# Side-chain substitutions in a minibinder against a DUF4279 protein

A tyrosine on a strand of the target met the starting binder through both its backbone and its aromatic ring. That target was a DUF4279 domain-containing protein from Pseudomonadota, possibly a single domain of it, and the binder was a 63-residue miniprotein. Every structure and effect described here was computed, and none was measured.

Target sequence: MHHEDTTLASNKGRAYFGLSGYHFNPDDITRLIGLEPTKTNAAGASGALDKPVISTWEMSTEEVTDDVDIYVLTDLLTKQIEPVKDKIIQVIESHNLSPRLGVELTLSIDKDEECPEVGFGGRTTRLMSEIGAFINVDYKLSERI

Starting binder: PLRDIEVLSVDEVRHPDGSLTISVQLRLLEPPDWFPLIIRGDDLYLRSPEGEVRIAYVERRRR

Modelled complex:
């Protein structure tokens, strides 16, 4: 029983940088970039499809469940990716990949008072623009409508 | 300046538990030095020195 001034502690957030494309082996991307991904999905794992099969290669932060600060999360990814920017651009071109920087946020909105700012510093926006990445923002609202 | 982005899509998914996920995909037309997005209610806003501009929203009636 307690009072909900701690509602912000129930927000959850993570950031990720992902590459997606058709029929590529994520292990090739790891080798070419020299950076270990957090998560991959290879096309064959989903079974045979009538349509092109999508594979993914992703770098993700841990999901933060207390004191969510999106700037910190996206800055962390930027620092990890920036040193290998040219290799990322090369694999995007050679493997026809779609790059993206994403934020996933789950909001506890019992109070609707404090949402984390979804923010990106200039280092991040310049890096993503050079890579040609889309920006994805996903936010989940509990029991709102 | 407030239009240095392109909103490519806004999608909503209602889950069986009653929650709602809003997914926004953006393209940066020119990379800003700082890019703050604010969630107010269901909507996504870009904050600037001139104020806040709504860049994504869930289609619903306001009465």
């Amino acid at each position: 029983m307690h009072h909900e001034d701690t509602t912000l502690a129930s927000n959850k957030g993570r950031a990720y940088f992902g590459l997606s494309g058709y029929h590529f082996n994520p292990d090739d991307i790891t080798r070419l970039i020299g950076l270990e991904p957090t998560k991959t999905n290879a096309a064959g794992a989903s079974g045979a499809l009538d349509k092109p099969v999508i594979s993914t290669w992703e770098m993700s932060t841990e999901e933060v469940t207390d004191d969510v600060d999106i700037y910190v999360l996206t800055d962390l990814l930027t620092k990890q990716i920036e040193p290998v920017k040219d290799k990322i651009i090369q694999v995007i071109e050679s493997h026809n990949l779609s790059p993206r920087l994403g934020v996933e946020l789950t909001l506890s909105i019992d109070k609707d008072e404090e949402c984390p700012e979804v923010g990106f510093g200039g280092r991040t926006t310049r890096l993503m623009s050079e890579i040609g990445a889309f920006i994805n923002v996903d936010y989940k609202l509990s029991e709102r409508i | 300046p407030l239009r240095d982005i392109e909103v490519l899509s806004v999608d909503e998914v209602r889950h069986p538990d009653g929650s709602l996920t809003i997914s926004v995909q953006l393209r940066l037309l020119e990379p800003p030095d700082w890019f703050p997005l604010i969630i107010r209610g269901d909507d996504l806003y870009l904050r600037s020195p001139e104020g806040e501009v709504r860049i994504a929203y869930v289609e619903r009636r306001r009465r």

The tyrosine was Y139. The binder's second strand paired with the target from I135 to L141, and its third strand paired with target V118 and F120. The loop between these binder strands lay against the target helix bearing T125, R126 and S129. A script made each variant from the current lead, initially the starting design, and the two were then compared.

## R14W

R14W left predicted binding about the same. Arginine in the binder's first strand had rested against target I145, whereas tryptophan found no steady partner. That contact at the target's tip apparently mattered little.

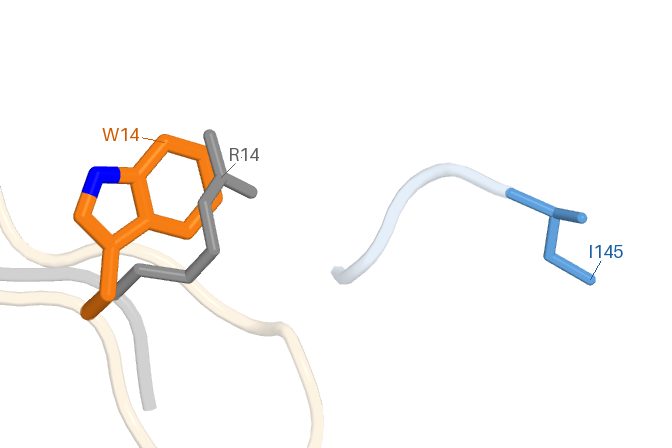
R14W near target I145, with the old side chain in gray, the new one in orange and target residues in blue. These views use one predicted model apiece and draw its polar contacts as dashes; a bond that most other predictions lack is treated as absent in the text.

## P31Y

The P31Y variant was predicted to bind worse. The binder's loop proline had fitted against target T125, R126 and S129. Tyrosine kept R126 and S129 but lost T125, and the salt bridge from binder D33 to target R126 disappeared. Proline's compact ring and restricted backbone probably helped seat the loop on the helix.

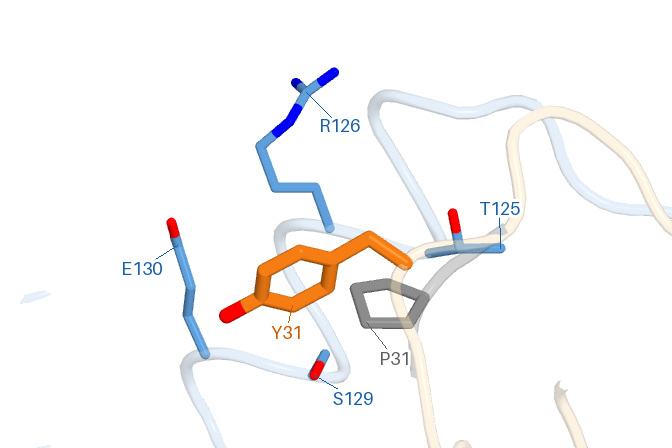
P31Y with target T125, R126, S129 and E130.

## R14K

R14K was computed to be roughly neutral. Lysine preserved the positive charge but, like tryptophan, lost the contact with target I145. Two very different replacements thus suggested a permissive position, and the lead kept its arginine.

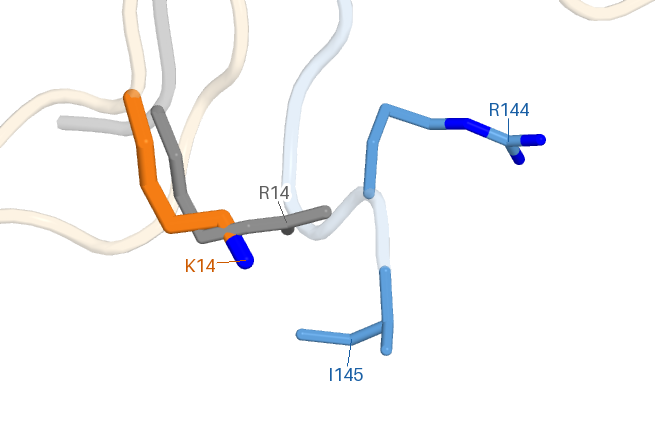
R14K with target R144 and I145.

## L44V

With L44V, the design was predicted to bind far worse. Leucine in the binder's fourth strand had packed against target Y139, which the shorter valine only grazed. Binder D42 also lost its backbone hydrogen bond to Y139 and its contact with target L141. Contacts gained by binder L20 and L37 did not compensate, suggesting that reaching the tyrosine mattered.

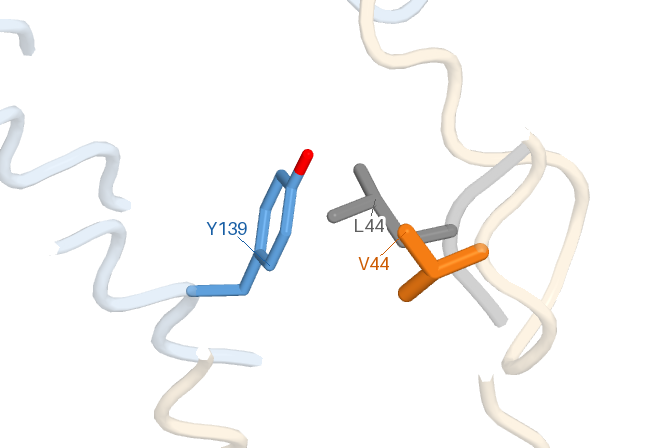
L44V beside target Y139.

## L37W

L37W was computed to be unfavorable. In the binder's third strand, tryptophan kept leucine's backbone bond and packing with target V118 and added V103, G119, F120 and V137. However, binder I38 and R47 lost target E117, and binder I39 lost Y139. The bulky ring may have made room for itself at its neighbors' expense.

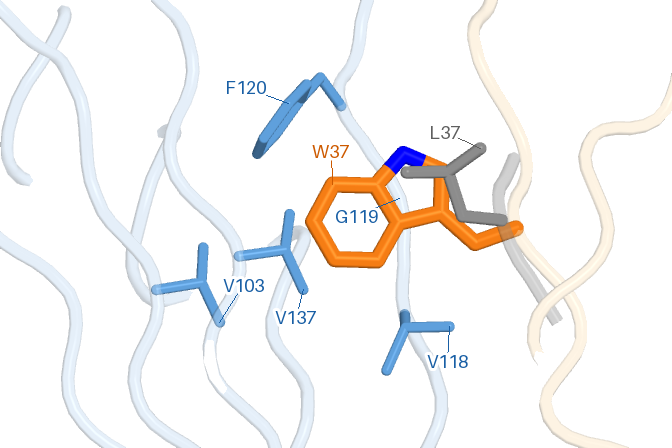
L37W among target V103, V118, G119, F120 and V137.

## L28R/I38V

Together, L28R/I38V were predicted to make binding far worse. Binder L28 had lain against target T125 and I135, and binder I38 against E117. The variant could not be placed reliably on the target, so its contacts were unknown. A charge in leucine's largely nonpolar setting was a plausible cause, but neither substitution was tested alone.

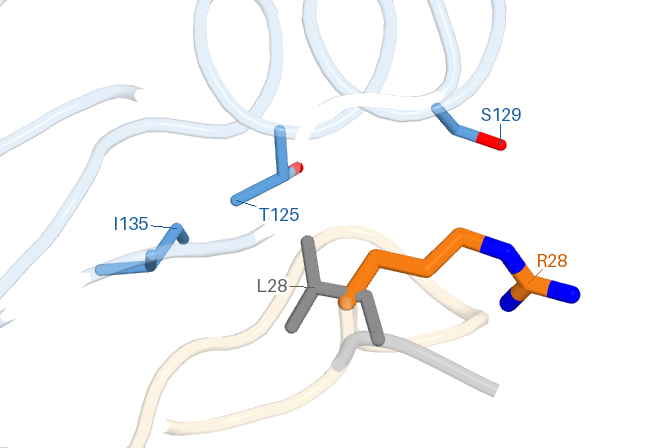
L28R with target T125, S129 and I135.

## I22V

Predicted binding hardly moved with I22V. In the binder's second strand, valine retained both the backbone bond and the packing with target Y139. Both side chains are β-branched and suit a strand, so the extra carbon seemed dispensable. The lead stayed unchanged.

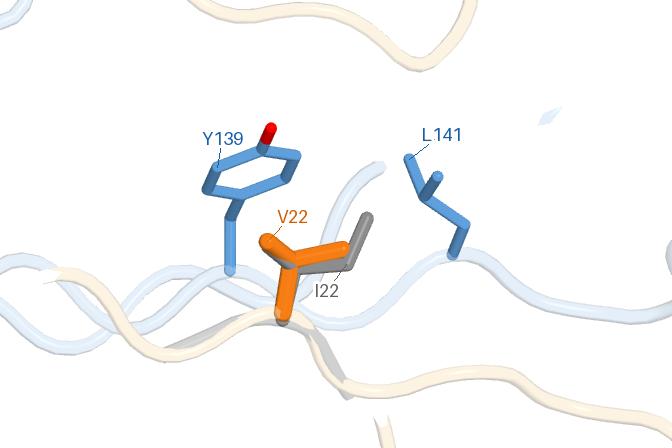
I22V with target Y139 and L141.

## D42F

D42F made little computed difference and was not kept. The binder's loop aspartate had formed a salt bridge with target R144. Phenylalanine gave this up and touched target E143, while keeping the backbone bond to Y139 and the packing on L141. The charge therefore appeared inessential.

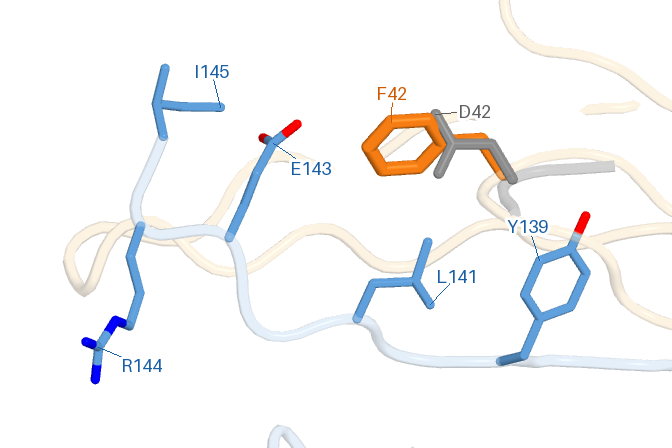
D42F with target Y139, L141, E143, R144 and I145.

## P1S

P1S was predicted to bind better and became the current lead. Neither proline nor serine at the binder's N-terminus touched the target consistently, so the contacts did not explain the gain.

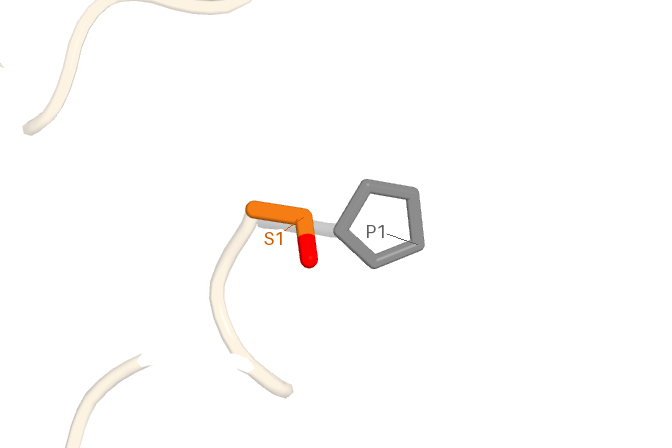
P1S, with no target residue close enough to draw.

## P31L

The computed effect of P31L was unfavorable. Leucine touched only target R126, losing proline's contacts with T125 and S129, and the bridge from binder D33 to R126 again broke. Aromatic and aliphatic replacements had now both fared worse, suggesting that proline's shape counted for more than hydrophobicity.

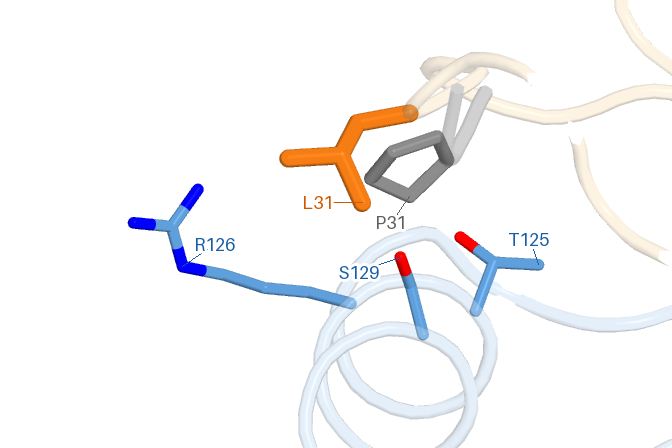
P31L with target T125, R126 and S129.

## D33Y

The design carrying D33Y was predicted to bind worse. The binder's aspartate had made a backbone bond with target G122 and a salt bridge with R126, while tyrosine held no lasting contact. Binder P31 left the helix, although P32 gained target S129 and W34 gained V118 and G119. The loop seemed to have shifted into a poorer position.

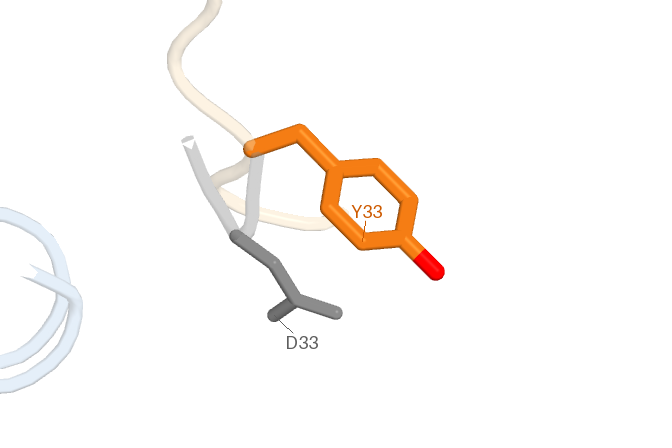
D33Y, with the old binder laid onto the new pose and no target residue close enough to draw.

## D42A/L44S

D42A/L44S was computed to be strongly unfavorable. Binder A42 lost the backbone bond to target Y139 and the contact with L141, and the small, polar S44 scarcely reached Y139. This resembled L44V, again suggesting a cost for uncovering the tyrosine, although either substitution could have contributed.

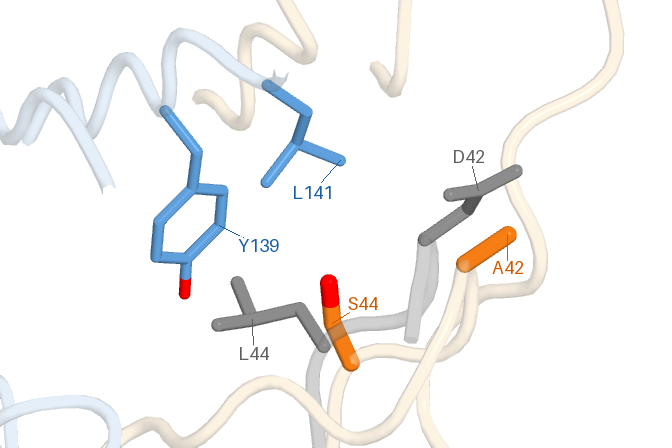
D42A/L44S with target Y139 and L141.

## L44I

For L44I, predicted binding was essentially unchanged, and the lead kept leucine. Isoleucine still packed against target Y139. Elsewhere, binder F35 and L37 gained contacts, while I22 lost its packing on Y139 and W34 lost target Y71. Since isoleucine is β-branched like valine, valine's problem was probably its size.

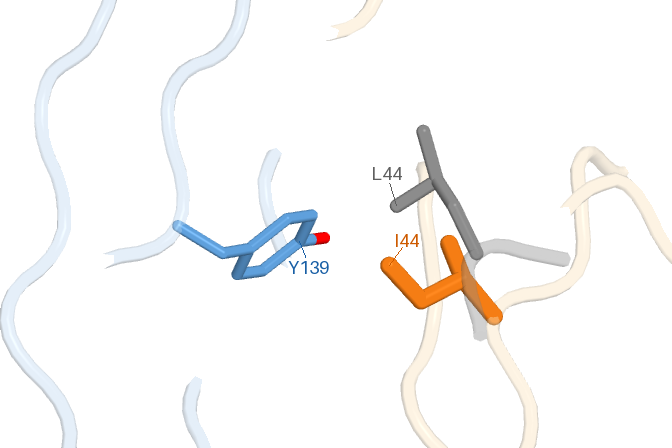
L44I beside target Y139.

## T21S/E30A

T21S/E30A was predicted to bind better, and both substitutions entered the current lead. Binder position 21, in the second strand, only brushed target Y139 and K140 before and after. Loop position 30 had no steady partner with either side chain. The contacts offered no explanation, and neither substitution could be credited alone.

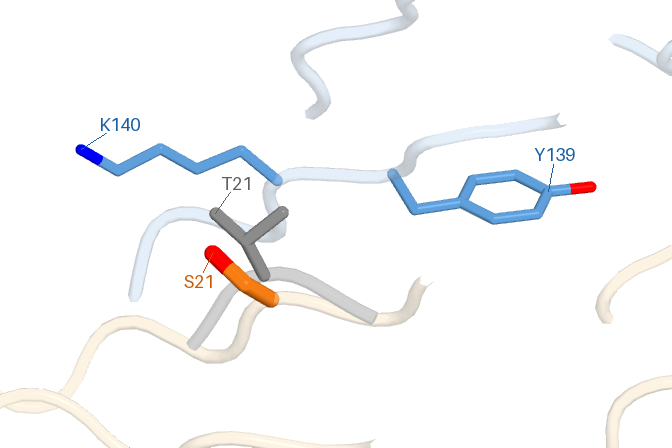
T21S with target Y139 and K140.

## D4S

D4S was computed to be favorable and was carried forward. Neither residue at this position in the binder's N-terminal loop engaged the target. Elsewhere, binder S19 gained target K140, D42 formed a salt bridge with target K111, and R60 packed against that same lysine. Any benefit was presumably indirect.

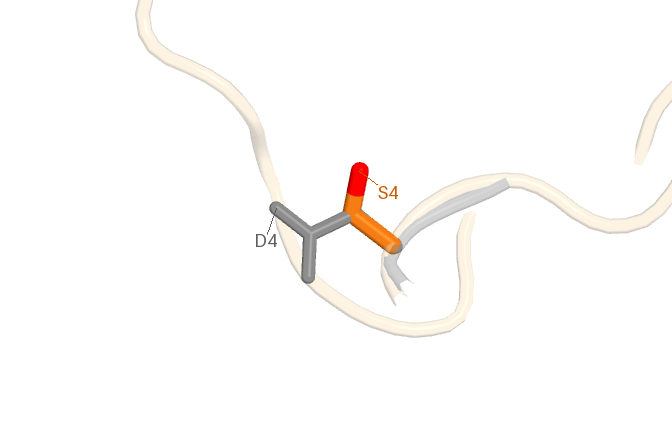
D4S, with no target residue close enough to draw.

## S19T

S19T was predicted to bind about as well as the current lead and was not adopted. In the binder's second strand, threonine lay against target K140 and S142 just as serine had. Binder L20 gained packing on target L141, and R60 a hydrogen bond to the backbone of K111, without evident benefit.

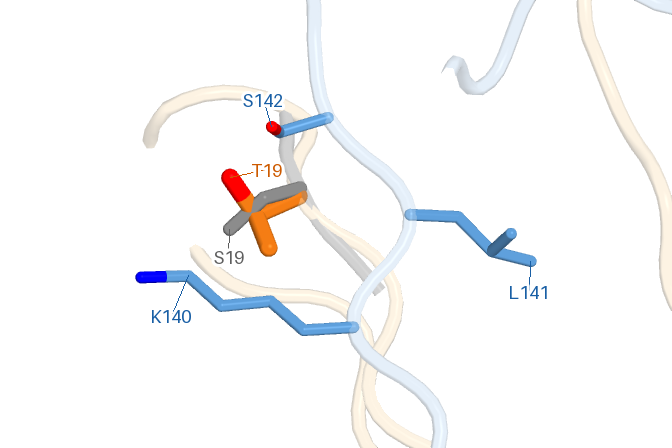
S19T with target K140, L141 and S142.

## The resulting design

The best design carried P1S/D4S/T21S/E30A and was predicted to bind far better than the start, with a confidently modelled interface.

Final binder: SLRSIEVLSVDEVRHPDGSLSISVQLRLLAPPDWFPLIIRGDDLYLRSPEGEVRIAYVERRRR

None of these substitutions made substantial target contact itself. In the final model, however, the binder's C-terminal arginines engaged the target: R60 and R61 hydrogen-bonded to its backbone between S108 and E113, and R61 formed a salt bridge with E143. Binder R62 and R63 sat near the like charges of target K111 and R144, a possible liability.

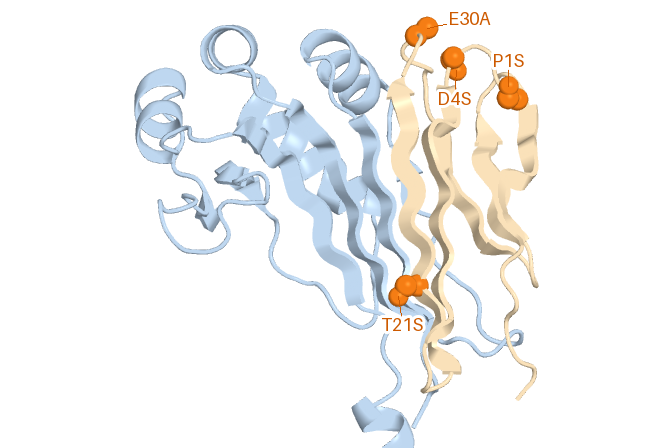
The final complex, with the target in pale blue, the binder in pale orange and side chains that differ from the start as orange spheres.

## What this target wants

The predictions favored a binder that paired its backbone with the target on two fronts: binder positions 20, 22, 24 and 26 along I135 to L141, and positions 35 and 37 along F120 and V118. Nonpolar side chains accompanied this pairing, including binder L26, L28 and F35 against target I135, and I39 against Y139.

Target Y139 was best served by leucine or isoleucine at binder position 44, with isoleucine or valine at 22. At the target helix, the models preferred proline at binder position 31 and aspartate at 33. The aspartate's backbone bond to G122 persisted in the final design, though its salt bridge did not. Binder positions 14, 19 and 42 tolerated the single substitutions tried.

The predictions argued against a shorter side chain at binder position 44, bulky replacements at 31, 33 or 37, and the L28R/I38V pair. They favored preserving the central fit while exploring small residues at the margins, where the computed gains arose.